Variants of an antibody Fv modelled against a bacterial acyl carrier protein

Target, acyl carrier protein: MMSNDVFEQVKEIVSPYCKNKEALESATAETSFLEDLAINSARLVDIVIDFEDEFDIEVSDDEADKIRTIGDAVTVINAKS

Starting Fv: VH: QVQLQESGPGLVKPSETLSLTCTVSGFGKSRNFLHWVRQAPGKGLEWLGVITTGKITLYNTPFTSRLTISVDTSKNQFSLKLSSVTAADTAVYYCARQGRSALAHWGQGTLVTVSS VL: EIVLTQSPDFQSVTPKEKVTITCRASQSVLSLLHWYQQKPDQSPKLLIKHASTLLSGIPSRFSGSGSGTDFTLTINSLEAEDAATYYCQQKFDSPLTFGQGTKLEIK

This is the structural model for those sequences.
Amino acid sequence: MMSNDVFEQVKEIVSPYCKNKEALESATAETSFLEDLAINSARLVDIVIDFEDEFDIEVSDDEADKIRTIGDAVTVINAKS
Amino acid sequence: QVQLQESGPGLVKPSETLSLTCTVSGFGKSRNFLHWVRQAPGKGLEWLGVITTGKITLYNTPFTSRLTISVDTSKNQFSLKLSSVTAADTAVYYCARQGRSALAHWGQGTLVTVSS
Amino acid sequence: EIVLTQSPDFQSVTPKEKVTITCRASQSVLSLLHWYQQKPDQSPKLLIKHASTLLSGIPSRFSGSGSGTDFTLTINSLEAEDAATYYCQQKFDSPLTFGQGTKLEIK
């Protein structure tokens, strides 16, 4: 329940940054921010800040640098919640 | 209850350096993106630049030769220095903290007048 | 740099009317457009993030819409305290830019 809710919340947070809404709707844990959603590192920084605010967590620069897929984001969020 | 407070001299002579400090309190997260924005009297908002607590800076192009933004992470104090000022630099100067990808928290602003 | 053009520059409006302010970007900013309210002698206040998401504590009479290049801020049933200057702002690309502002006055 918690990880499924987090997965959908992550997709909602990512949505404003994503041009291809269909790719995001069908996304899986393996979906890459850069390669599948065309979200570059500058925008991913803004997304990580949105994660910190939504989930009331702190993500280090090292942890943020390792976020490549939606699954990576969910894993970091779950580990800190 | 994030709070930002700008401070510094309200009057600066032409050709001198404008120097301001922004103190951030009530914020517990380590990652900060702190922006400086100014507003000339009766005019719109003009973005000057941004700095992170990792000291990475980005400046608006017209200011790259005159503007220095810095941070003292131990005091949560951010500084702006603008050299060689003229009357065109008279403005209210704001610091603003990025949150939720927007400029979510703003200081009250401080008026700096450049005059002989 | 991305230029944001607001319309109108100024509008005198009657309380309880619906007000629409537009912001047009010179290139797509996706949904990375924000709206701020600035009352006289005050700092800007974030109203809407990401084109349409209302910040907590903002009255429901405010709404935002649009994506890409064309964005709208709507105030349903204007109230006297809504007299202010409104700015759109994009955070898609550097430098960050603001629209020129739309001043609303109550008449």

All structures and binding effects described here were predicted by a model, and none is an experimental result. Antibody residues are marked HC (heavy chain) or LC (light chain), and numbering is sequential along each chain.

The site was largely helical. In the starting design, the heavy chain faced an acidic stretch: HC K29 lay against target E52, HC R31 formed a salt bridge with target D61, and CDR-H3 hydrogen-bonded to target D46, D50 and D53. Amid these charges, HC F33 covered target V45 and I49. The light chain gathered around target P16 and Y17, while its CDR-L3 reached target R43 and D46. This Fv served as the initial lead.

LC F92Q, in CDR-L3, was predicted to weaken binding. The phenylalanine had rested against target R43 and hydrogen-bonded to it through the backbone, whereas the glutamine design could not be placed reliably. Glutamine offers the same backbone groups, so the loss probably lay in the aromatic ring, a good partner for the flat, charged end of an arginine.

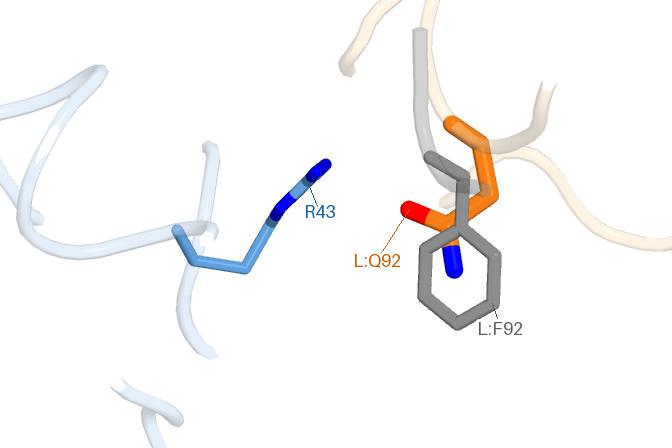
LC F92Q beside target R43, with the old side chain in gray, the new one in orange and the target in blue. Each close-up shows one of several predicted models, with close polar atoms joined by dashes; the description keeps to bonds found in a majority of the models.

With HC K29Y, in CDR-H1, predicted binding was weaker than for the starting design. The lysine had lain against target E52, and with tyrosine the model settled on no clear arrangement. A flexible, positive side chain plausibly suited this acidic surface better than a rigid, neutral ring.

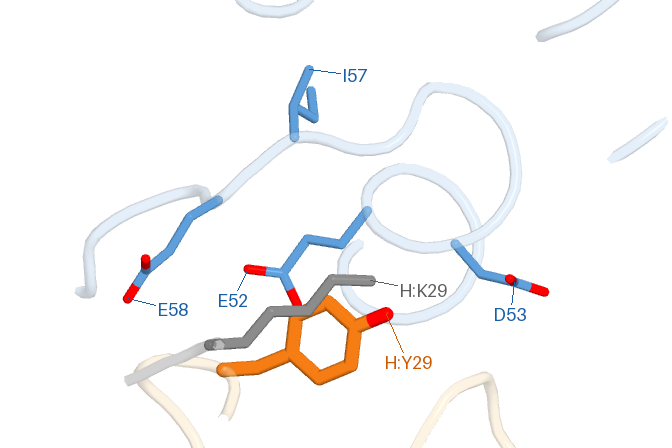
HC K29Y with target E52, D53, I57 and E58.

HC S101Y made the Fv less likely to bind, by the model. This CDR-H3 serine had formed a backbone hydrogen bond to target D50, but the new design's contacts were uncertain. Where the main chain approached the target so closely, there may have been little room for a large ring.

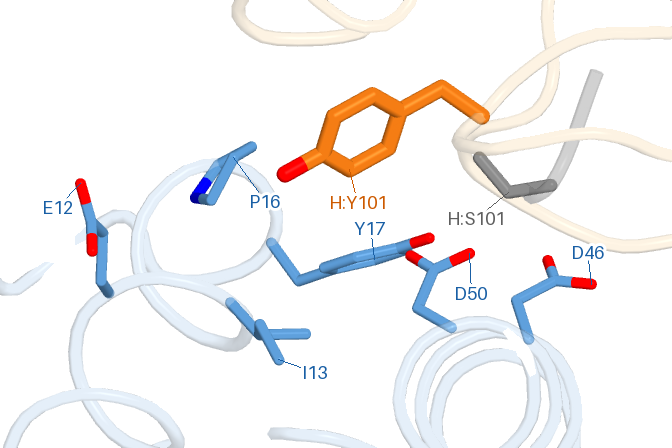
HC S101Y with target E12, I13, P16, Y17, D46 and D50.

LC S31E, in CDR-L1, was predicted to strengthen binding, and this design became the current lead. The glutamate kept the serine's contact with target P16 and added a salt bridge to target K21, a likely source of the gain. Contacts also shifted elsewhere. The HC K29 backbone gained a hydrogen bond to target D56 and HC S30 met target E52, while HC F33, HC Q98 and LC L30 lost their contacts with target V45, D46 and K19, respectively.

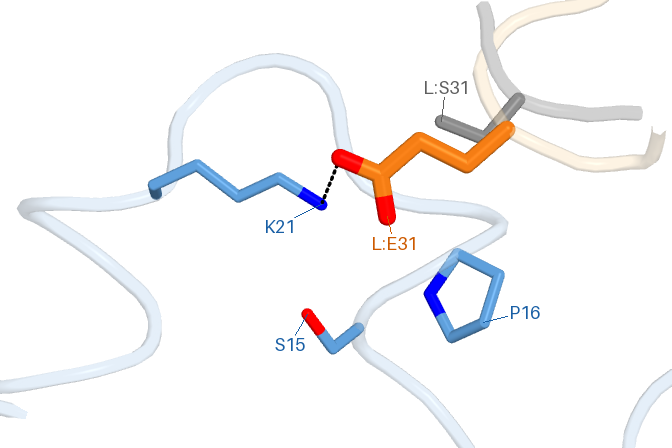
LC S31E with target S15, P16 and K21.

The modelled interface deteriorated sharply with LC E31L. The glutamate had engaged both P16 and K21 of the target, and its replacement left no dependable structure of the complex. Leucine could in principle pack against a proline but cannot pair with a lysine, which suggested that nonpolar contact alone was insufficient here.

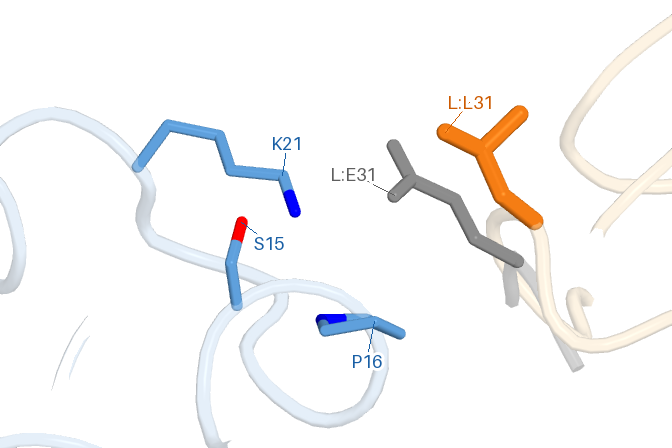
LC E31L with target S15, P16 and K21.

LC E31Y was predicted to destabilize the complex greatly relative to the current lead. The charge that had paired with target K21 was again absent, and the binding geometry was unresolved. Tyrosine's hydroxyl can form hydrogen bonds, but on a bulky, neutral ring it was apparently no substitute for a carboxylate. LC E31 was retained.

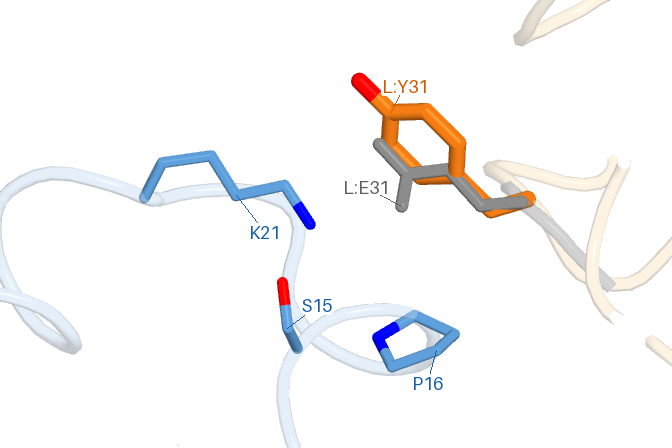
LC E31Y with target S15, P16 and K21.

At the neighbouring position, LC L30E made predicted binding much weaker. The leucine had packed against target Y17, while the glutamate design had no trustworthy placement. Holding a carboxylate against an aromatic ring would strip it of water without offering a countercharge, which may explain why the residue favored at LC 31 fared so poorly at LC 30.

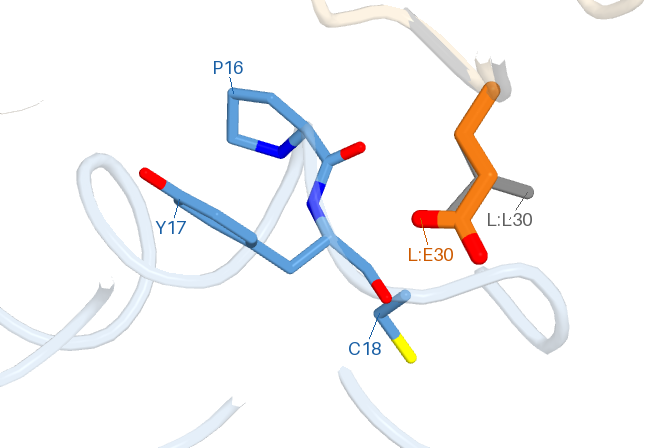
LC L30E, superimposed on the earlier design's pose, with target P16, Y17 and C18.

HC K29G was predicted to weaken binding. In the current lead, the lysine lay along target D56 and I57 and made a backbone hydrogen bond to D56, whereas glycine only grazed target E58. Packing of HC S30 on target E52 and of HC R100 on target D50 also disappeared, although LC L30 regained target K19. Removing the side chain probably cost contact surface and loosened the loop.

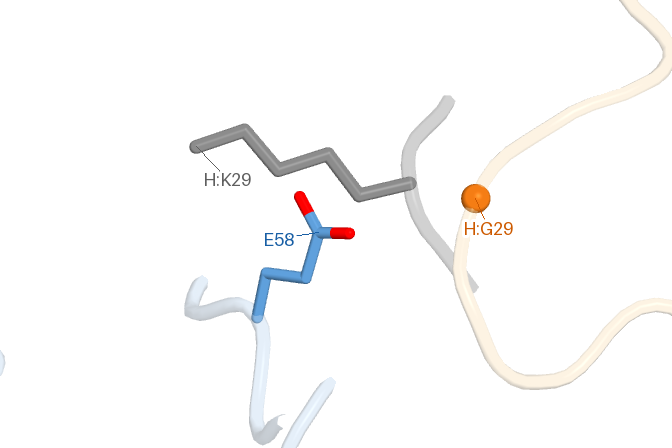
HC K29G near target E58, with the previous binder superimposed on the new pose.

HC G28H left predicted binding essentially unchanged and was not carried forward. This CDR-H1 position stayed at the margin, with glycine brushing target D56 and histidine brushing target E58. HC K29 exchanged its hydrogen bond to target D56 for packing and a hydrogen bond at target E52 and a salt bridge to target D53, while HC S30 lost its packing on E52. These gains and losses seemed to cancel.

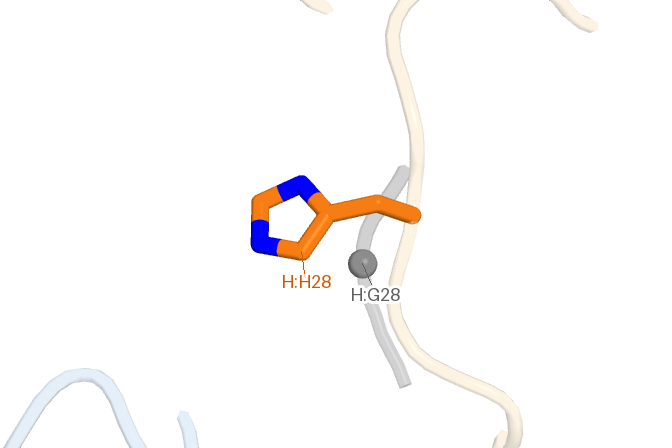
HC G28H, with the previous binder superimposed on the new pose and no target residue near enough to draw.

The HC K29V design was far less likely to bind, by the model. The lysine's contacts with target D56 and I57 gave way to an ill-defined complex. Valine is short, uncharged and branched next to the backbone, so it may have both lacked reach and constrained the loop. With the tyrosine and glycine results, this pointed to a preference for a long, positive side chain.

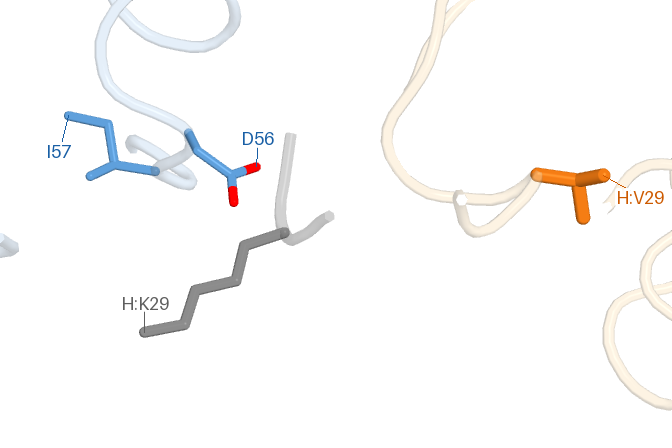
HC K29V, superimposed on the earlier design's pose, with target D56 and I57.

HC R31I, also in CDR-H1, was predicted to destabilize the complex. In the current lead the arginine formed a salt bridge with target E52, but isoleucine found no lasting partner. HC K29 lost its hydrogen bond to target D56, and HC S30 its packing on E52. New contacts from HC S30, HC F33 and HC Q98 to target E58, V45 and D46, respectively, apparently did not make up for these losses.

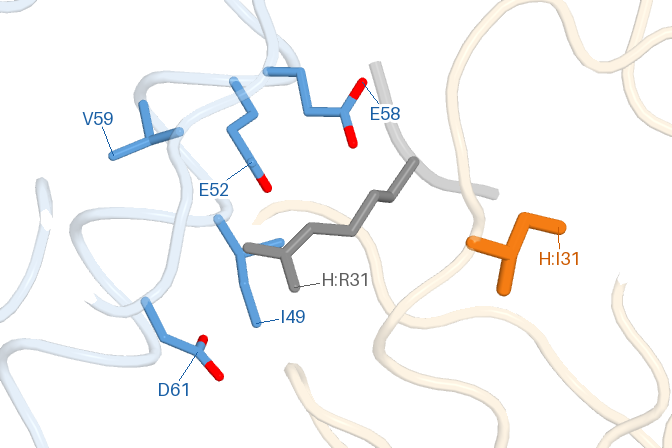
HC R31I with target I49, E52, E58, V59 and D61.

Predicted binding was weaker with HC Q98N, which shortened a CDR-H3 side chain by one methylene group. Glutamine had lightly touched target I49 and D53, whereas asparagine reached only I49, and HC R100 no longer packed against target D50. The longer amide may have helped to position the loop despite its slight direct contact.

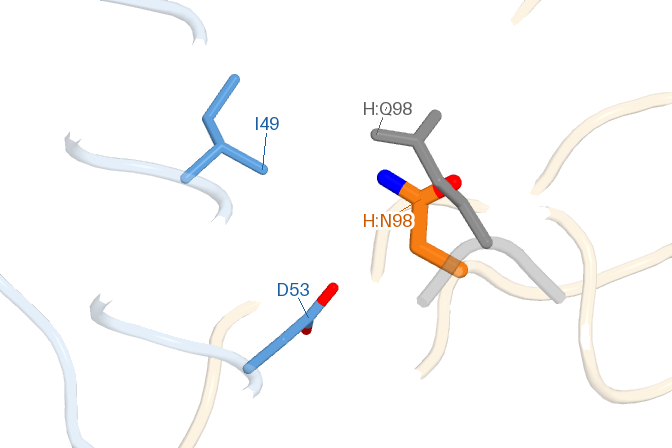
HC Q98N with target I49 and D53.

LC L55E, in CDR-L2, was predicted to stabilize the complex and joined LC S31E in the current lead. Neither leucine nor glutamate made persistent contact with the target, and no contacts were gained or lost elsewhere. The contacts therefore did not explain the improvement.

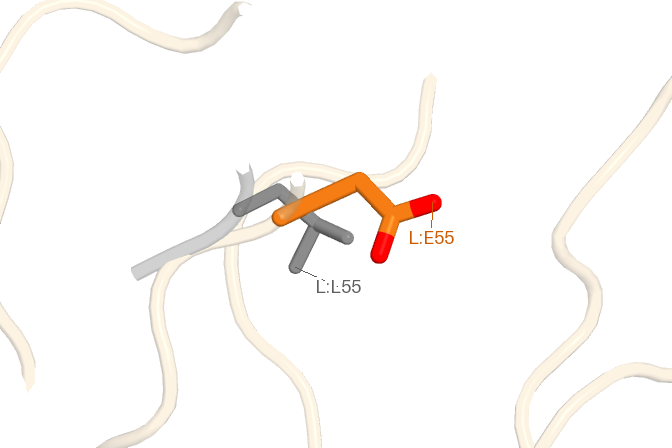
LC L55E, with no target residue near enough to draw.

HC G28E made the Fv less likely to bind than the current lead, by the model. Glycine had skimmed target D56, and glutamate made no sustained contact. HC K29 lost its hydrogen bond to D56, and HC S30 lost both its packing on target E52 and its hydrogen bond to target D53. Since histidine had been tolerated here, repulsion from the acidic surface seemed a likelier cause than size.

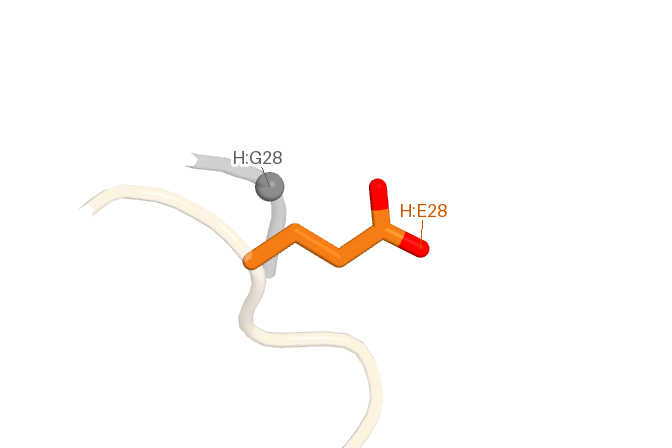
HC G28E, with the previous binder superimposed on the new pose and no target residue within drawing range.

The modelled interface improved with HC G99F, and this CDR-H3 change was added to the current lead. Glycine had scarcely reached target D53, whereas the phenylalanine packed against it. HC S30 and HC R100 also gained packing on D53, and the HC R31 backbone gained a hydrogen bond to target E52, although the HC S30 backbone lost one to target D56. The ring appeared to fill spare space and settle both loops against the helix.

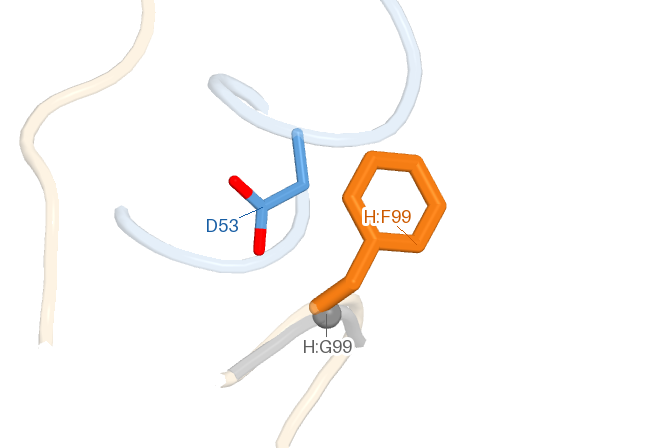
HC G99F with target D53.

LC L30Y was predicted to weaken binding greatly and was not kept. The leucine had rested on target Y17, but the tyrosine lay against target K19 instead. Together with the glutamate result, this suggested that the position called for a moderately sized nonpolar side chain able to stay on Y17.

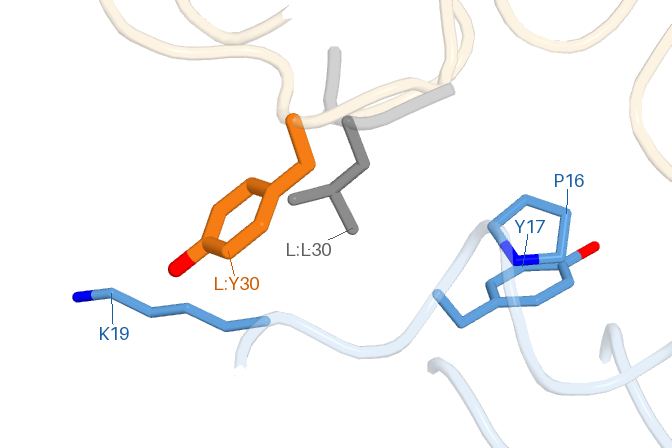
LC L30Y with target P16, Y17 and K19.

The best design overall combined LC S31E, LC L55E and HC G99F, and its predicted binding was much stronger than that of the starting Fv, with a confidently modelled interface.

Final Fv: VH: QVQLQESGPGLVKPSETLSLTCTVSGFGKSRNFLHWVRQAPGKGLEWLGVITTGKITLYNTPFTSRLTISVDTSKNQFSLKLSSVTAADTAVYYCARQFRSALAHWGQGTLVTVSS VL: EIVLTQSPDFQSVTPKEKVTITCRASQSVLELLHWYQQKPDQSPKLLIKHASTLESGIPSRFSGSGSGTDFTLTINSLEAEDAATYYCQQKFDSPLTFGQGTKLEIK

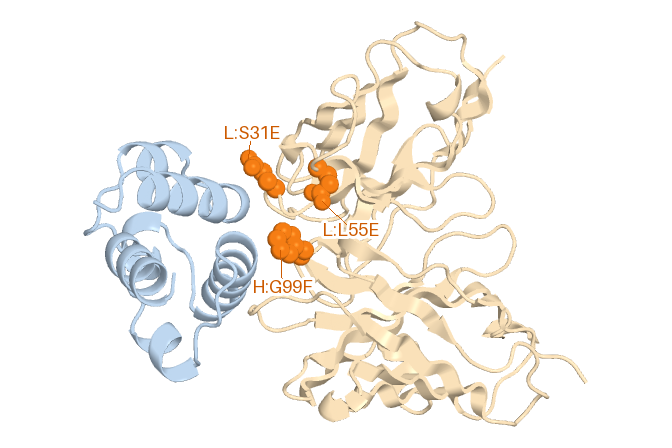
The whole final complex, with the target in pale blue, the binder in pale orange and side chains that differ from the start as orange spheres.

Overall, the predictions favored positive side chains opposite the target's acidic stretch. HC K29 lay along target D56 and I57, while HC R31 and HC R100 formed salt bridges with target E52 and E54, respectively. Aromatic packing accompanied them, from HC F99 on target D53 and HC F33 on target I49. Small residues hydrogen-bonded to the helix, HC S30 at target D53 and HC S101 at target D50, and glutamine was preferred to asparagine at HC 98.

On the light chain, the predictions favored an aliphatic LC L30 on target Y17, an acidic LC E31 reaching target P16 and K21, and an aromatic LC F92 against target R43. LC L32 and LC H50 completed the packing around P16, although their roles, like those of HC S30, HC F33 and HC R100, were inferred from contacts alone. Glutamate was also favored at LC 55, without an evident partner. The changes to avoid, by the model, were removing the basic residues of CDR-H1, adding an acid at HC 28, placing a large ring at HC 101, giving up the ring at LC 92, putting a bulky neutral residue at LC 31, and making LC 30 acidic or aromatic.